Engineer: The target is acetolactate synthase from Paracoccaceae, possibly just one domain: MMRFVPIMALAVCYGVTAQAGFPKVPSNQMFELFQEGVLDEADNGRVYYLGLIAPEIAKGARVGYEAANKDIDVLCEHYALAKAMVPKDGGTPAHEVIIRLMDRAVEYGEVNPAVRQYMGFFDISKGTCVWH

The starting minibinder is: MKIKINLENADSVYVIVEVEGNLVDLLANKDDEDPDKVHFKFRIIGKGKAGSITVNASDKSDEDLEEIALEAIEKHIAQ

Folding the sequences together gives this model.
Amino acid sequence: MMRFVPIMALAVCYGVTAQAGFPKVPSNQMFELFQEGVLDEADNGRVYYLGLIAPEIAKGARVGYEAANKDIDVLCEHYALAKAMVPKDGGTPAHEVIIRLMDRAVEYGEVNPAVRQYMGFFDISKGTCVWH
Amino acid sequence: MKIKINLENADSVYVIVEVEGNLVDLLANKDDEDPDKVHFKFRIIGKGKAGSITVNASDKSDEDLEEIALEAIEKHIAQ
Repeated sequence: MMRFVPIMALAVCYGVTAQAGFPKVPSNQMFELFQEGVLDEADNGRVYYLGLIAPEIAKGARVGYEAANKDIDVLCEHYALAKAMVPKDGGTPAHEVIIRLMDRAVEYGEVNPAVRQYMGFFDISKGTCVWH
Repeated sequence: MKIKINLENADSVYVIVEVEGNLVDLLANKDDEDPDKVHFKFRIIGKGKAGSITVNASDKSDEDLEEIALEAIEKHIAQ
């Protein structure tokens, strides 16, 4: 009797649910939510901000600039876009998305030279993520 | 007005600078594979404008790179 078949099917299902709260990204890195919110920029309107701790972008780790940008693209399209278009506060949809990956926590607007980070700036006014 | 980035001692620098009366998010990253590349991304806060450039940093000081970033930011503000 073969012992194998049901276990292999469960392994495939695991890949679909690789990470709670965030989509699977091309680098397969994992994220921790640090900050999420909407910035009110007056005449510019509303901007959705997503700040994630991403240990694998640290110096000497495995995720560099190009891989991080591809991950940020997926995070915008498959996580941030929906949240920006239907804000929790019930207000006007955001028209821009900011995504920041950082190797350790730093508040938006704060400067810390020790932090390694990658950022993406997106226009979402057309209903999809467009890199600025 | 002055932009100050310290890439001599860091691979990644984020600052908020003032350029022509605008606050600007400015991120500078050394490339992980090409030691002669520095990537700049910037966003003009409150204006819906942003941009990026990649610069050949071979034989350039931090001051040279600061000037290149400043010029790119000024060009985007003027658009």

Analyst: Every structure and binding outcome here is computed, not measured.

Engineer: The first trial mutates the binder with I16E, N29D and R43D. Does it at least match its parent, the starting design?

Analyst: No, it is predicted to fall far short, with no reliable pose. Binder R43, on strand 3, forms salt bridges with target E41 and E96, so aspartate probably meets repulsion. The other mutations put acids where the binder touches target G109 and Y118.

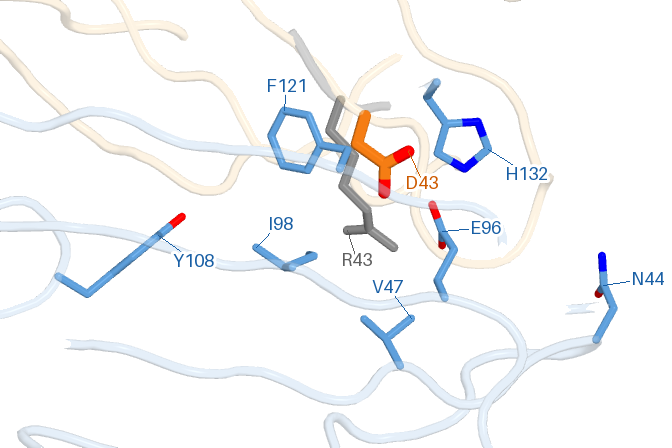
R43D near target E96, I98 and F121, with old side chains gray, new ones orange and target residues blue. Throughout, dashed lines are the polar contacts of just the one model drawn; some don't hold up in repeat predictions, and the text doesn't count them.

Engineer: True or false: S12F, D32M and R43L weaken binding.

Analyst: True, severely, in the prediction, and no dependable pose emerges. Methionine cannot reproduce loop residue D32's salt bridge to target R116, nor can leucine pair with the target's glutamates. Phenylalanine may also crowd target R116.

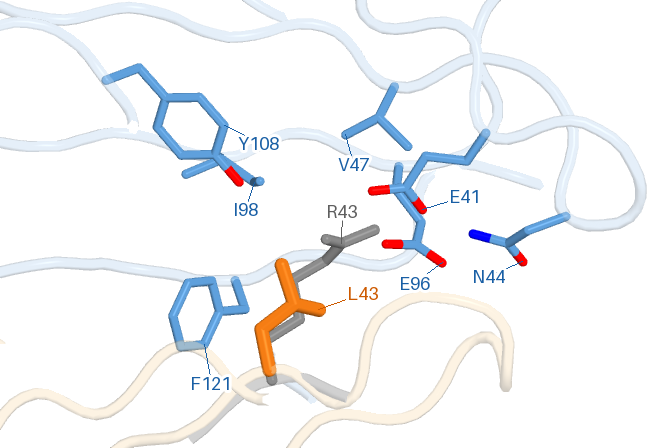
R43L, laid onto the parent's pose, near target E41 and E96.

Engineer: Do L27A, G46A and A50D make the binder less effective?

Analyst: Yes, much less, as modelled. On strand 2, L27 rests against target Q117, Y118 and M119, whereas alanine only grazes M119. Binder D50 hydrogen-bonds to target H132 but sits near E96, a like charge. Either could outweigh binder A46's added backbone bonds.

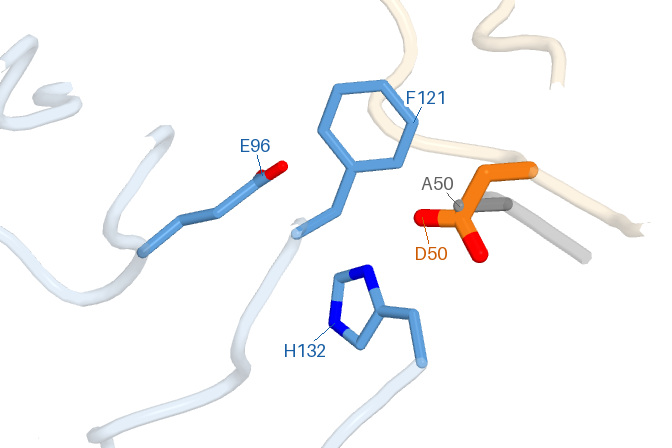
A50D beside target E96, F121 and H132.

Engineer: What do V15D, L27K and R43Q do to the interaction?

Analyst: They are predicted to loosen it greatly, leaving the pose uncertain. Lysine brings charge to L27's packing site, and glutamine gives up R43's salt bridges. Binder V15 only brushes target V111.

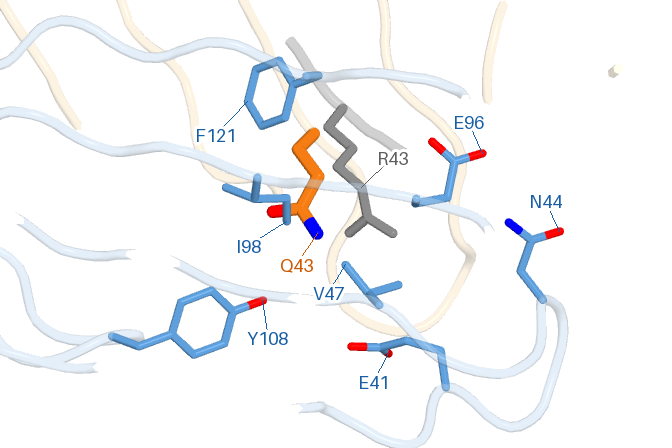
R43Q near target E41, E96 and I98.

Engineer: Do V15F, K30R and R43H keep up with the parent?

Analyst: No, predicted binding falls short. Binder F15 now leans on target V111, and position 30 still has no lasting contact. H43 hydrogen-bonds to target E96 and stays against F121, but the salt bridges go. The cause isn't isolated.

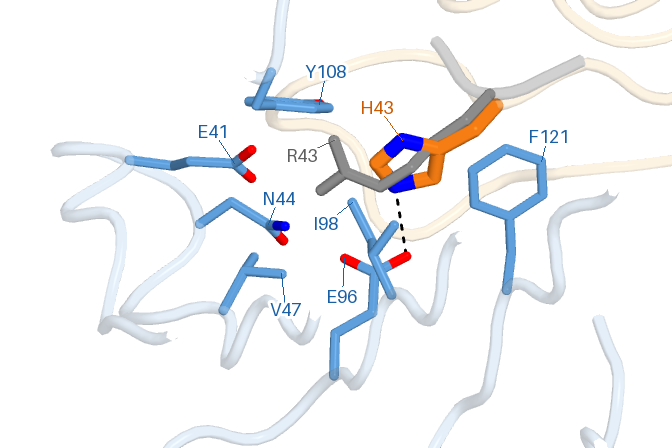
R43H near target E41, E96 and F121.

Engineer: True or false: with N29E, G46V and A50D, the binder no longer binds as well.

Analyst: True, predicted binding is far poorer, without a settled pose. Binder N29, which lies against target Y118, again turns acidic, and D50 may again repel target E96. Branched valine could also strain the glycine's loop.

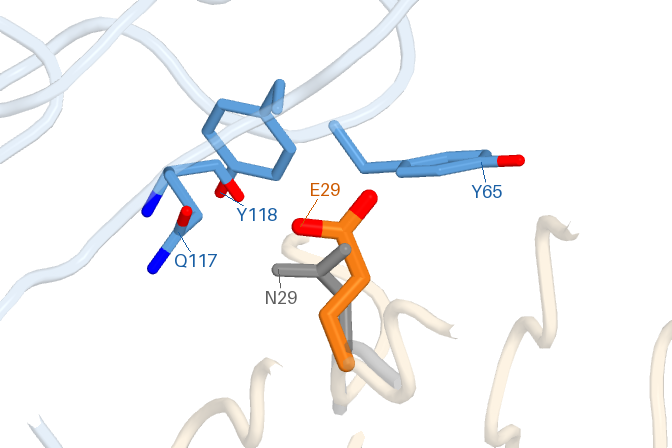
N29E, laid onto the parent's pose, near target Y65, Q117 and Y118.

Engineer: Is the binder less effective with F42Y, G46N and A50W?

Analyst: No, about equally effective by prediction. Binder N46 adds hydrogen bonds to target A42 and D43. Tryptophan on strand 4 spreads over target E96, F121, F122 and D123 but leaves H132, while binder Y42 remains peripheral. The added contacts bring no clear gain, so the parent stays.

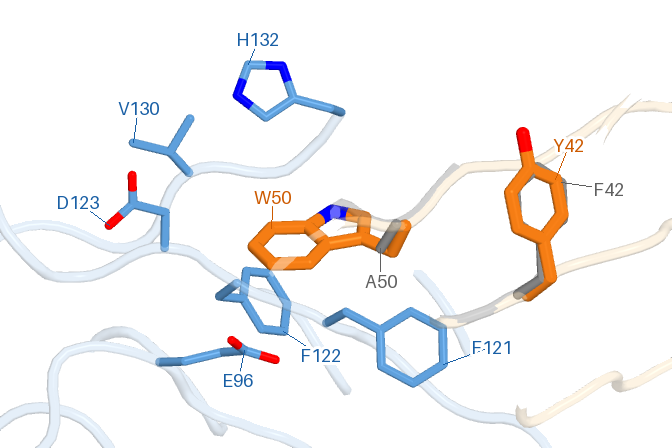
A50W and F42Y near target E96, F121, F122 and D123.

Engineer: What happens with K41R, F42Y and R43L?

Analyst: The modelled interaction loosens sharply, and no pose is trustworthy. Binder K41 hydrogen-bonds to target N69 and the M119 backbone, an arrangement arginine may not fit. Leucine again leaves position 43 without a polar group for target E96.

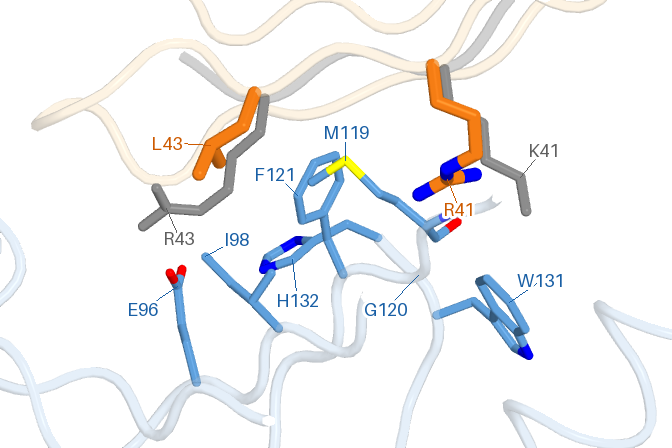
K41R and R43L near target E96, M119 and F121.

Engineer: I need something at least as good as the parent. Do Y14F, L27I and R43H clear that bar?

Analyst: Yes, they surpass it in the prediction, and this becomes the parent. On strand 1, F14 keeps tyrosine's contacts with target R100, Q117 and M119 and adds Y108 and G109, perhaps settling better without the hydroxyl. Binder I27 preserves leucine's packing, and H43 hydrogen-bonds to target E96. R43H also appeared in a weaker variant, so no single mutation earns the credit.

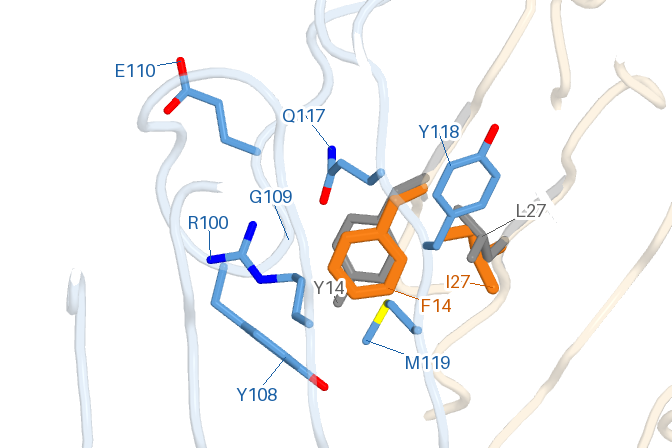
Y14F and L27I among target R100, Y108, G109, Q117 and M119.

Engineer: True or false: D11Y, D25M and G46Q reduce binding.

Analyst: True, predicted binding drops steeply. Loop residue D11's salt bridge to target K59 goes, as does D25's hydrogen bond to target Y108. Both replacements still pack, which suggests packing cannot replace those polar links. Binder Q46 shifts its backbone bond from target E41 to D43.

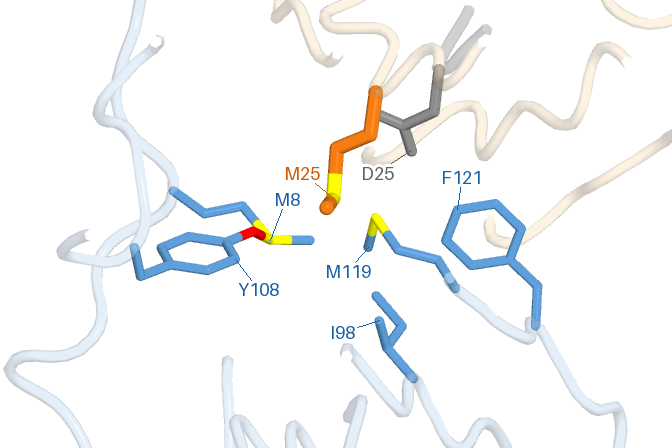
D25M near target I98, Y108 and F121.

Engineer: Do I5L, D32P and K41A make it less effective?

Analyst: Yes, far less, as computed. Binder P32 still touches target G64 but loses the links to Y65, R116 and Y118. Binder A41 gives up the bonds to target N69 and M119 and the packing on Y65. Position 5 has no regular contact, so these combined losses near Y65 seem likelier causes.

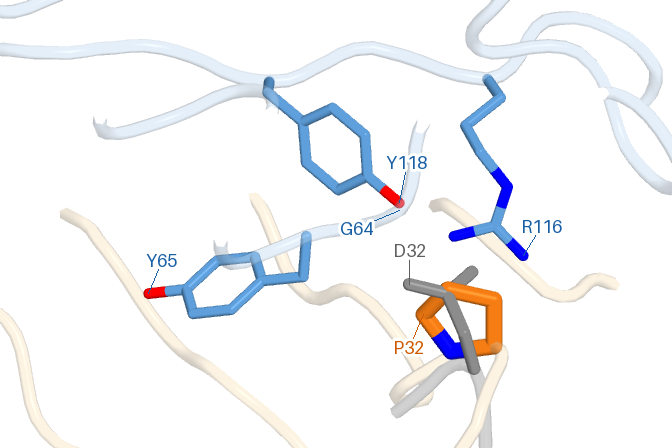
D32P near target G64, Y65, R116 and Y118.

Engineer: What do K41A, H43R and I45Q do?

Analyst: Nothing notable; the predicted interaction holds, and the parent stays. Binder A41 again loses lysine's hydrogen bonds, but R43 restores salt bridges to target E41 and E96, Q45 rests on E41, and binder K47 pairs with target D43. Those gains may compensate.

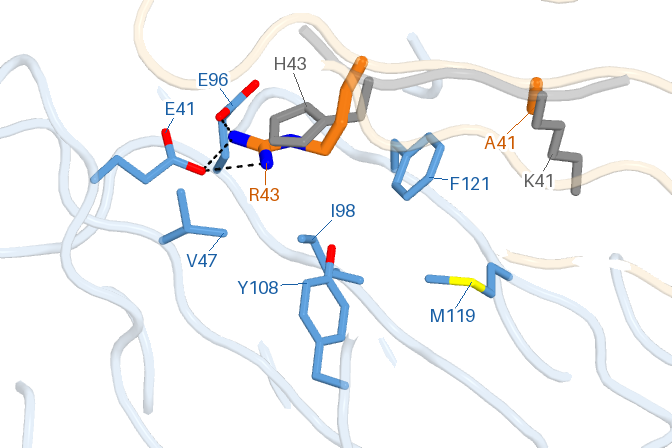
H43R and K41A near target E41, E96, M119 and F121.

Engineer: Do I27M, G46K and K47S at least equal the parent?

Analyst: No, they are predicted to fall short. Binder M27 loses touch with target Y118, K46 moves its backbone bond from target E41 to D43, and binder G48's bond to target N44 disappears. S47 stays marginal. The loop may sit less well without glycine.

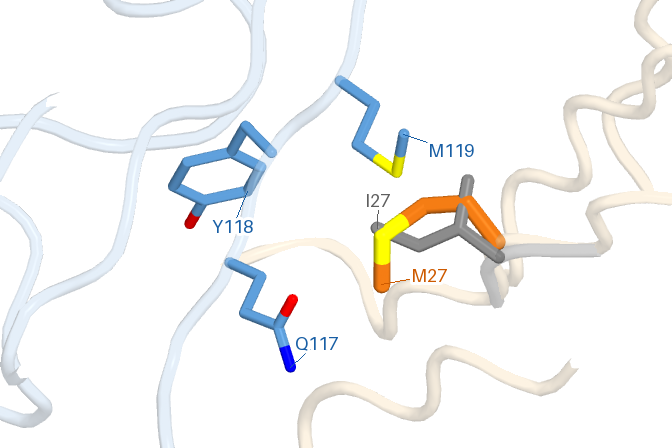
I27M beside target Q117, Y118 and M119.

Engineer: True or false: A10K, D32E and K47R leave it binding less well.

Analyst: True, much less well in the model. Binder E32 keeps aspartate's charge yet loses the links to target R116 and Y118. K10 still touches target P113, but neighboring binder D11 loses its salt bridge to target K59. R47's new backbone bond to target N44 apparently cannot compensate.

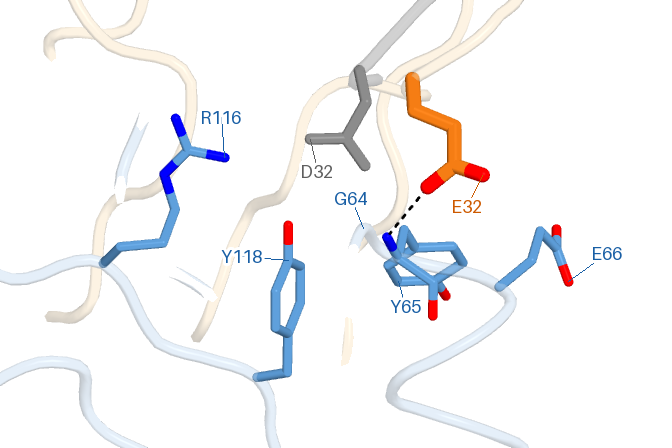
D32E near target Y65, R116 and Y118.

Engineer: Do D11E, F42T and K49M reduce its effectiveness?

Analyst: Yes, greatly, by prediction. Binder E11 touches target R116 but no longer pairs with K59, suggesting that length matters as well as charge. Binder positions 42 and 49 hardly meet the target before or after, so their contacts explain little.

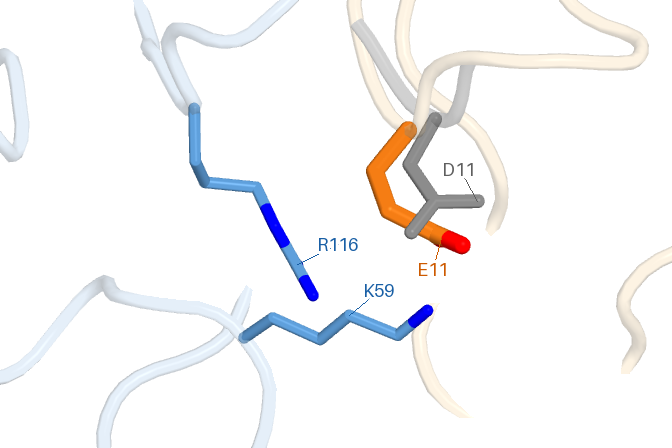
D11E beside target K59 and R116.

Engineer: What do V15Q, D32P and S58K do to the interaction?

Analyst: They tighten it in the prediction, giving a new parent. Binder P32 again keeps only target G64, but binder N29 and the K30 backbone now hydrogen-bond to target R116, perhaps standing in for aspartate. Unlike the earlier proline variant, this one retains binder K41. Q15 only skims the target and K58 has no stable contact, so the gain's source is unclear.

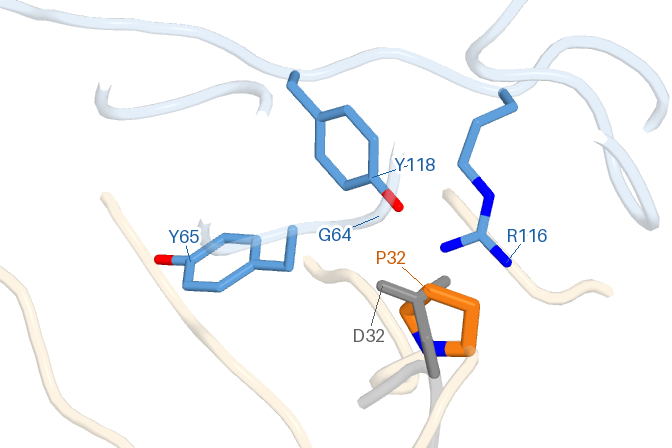
D32P beside target G64, Y65, R116 and Y118.

Engineer: Do D11R, D31F and K47A match this parent?

Analyst: No, they are predicted to fall far below it, with no convincing pose. Arginine replaces the binder's partner for target K59 with a like charge, probably repelling it. Binder D31 and K47 make only glancing contact in the parent.

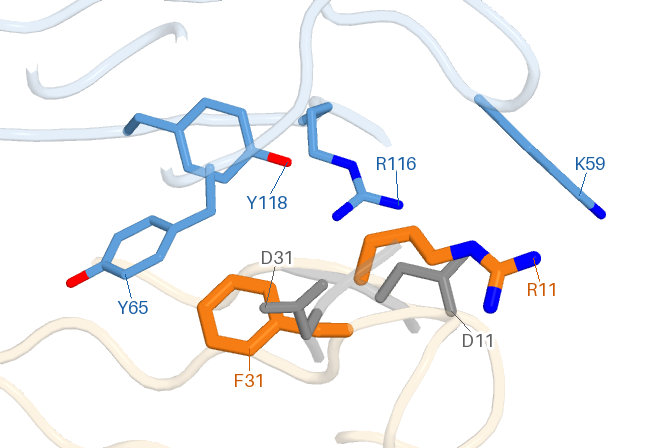
D11R and D31F near target K59, Y65 and R116.

Engineer: True or false: D31L, F42V and K47S weaken binding.

Analyst: True, predicted binding is far weaker, and the pose is unresolved. The original residues only graze target Y65, F121 and N44, respectively, so contacts don't explain it. The binder's own fold may suffer.

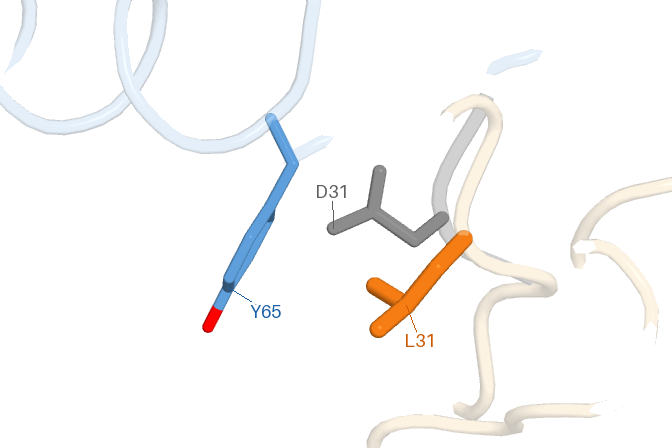
D31L beside target Y65.

Engineer: Which design is best overall?

Analyst: The one carrying Y14F, V15Q, L27I, D32P, R43H and S58K, predicted to bind better than the start, with a confidently modelled interface: MKIKINLENADSVFQIVEVEGNLVDLIANKDPEDPDKVHFKFHIIGKGKAGSITVNAKDKSDEDLEEIALEAIEKHIAQ

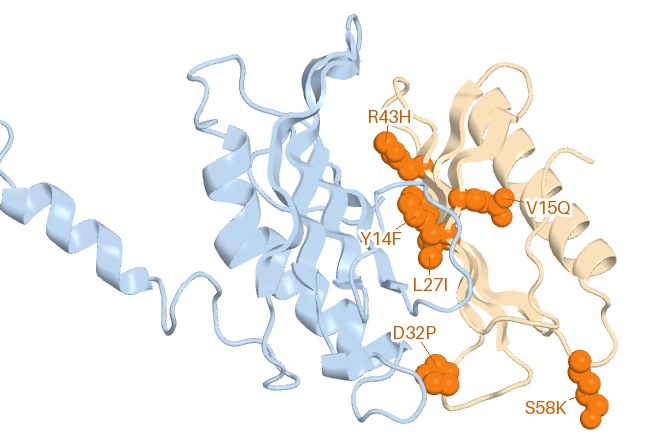
The final complex, with the target pale blue, the binder pale orange and changed side chains as orange spheres.

Engineer: What does this target want from a binder?

Analyst: The predictions favor hydrophobic packing against target Q117 and M119, from phenylalanine at binder position 14 and isoleucine or leucine at 27. Around that, they favor aspartate at 11 for target K59, aspartate at 25 for Y108, asparagine at 29 for R116, and histidine or arginine at 43 for E96. Lysine at 41 serves target N69 and M119, though its loss is tolerated in a variant with R43 and Q45. Proline can suit position 32 with K41 present, and glycine or asparagine suits 46.

They disfavor acids at binder positions 29, 43 and 50, leucine or glutamine at 43, replacing D11, hydrophobic residues at 31, and losing the aromatic ring at 42. Since the mutations come in groups, each preference remains an inference.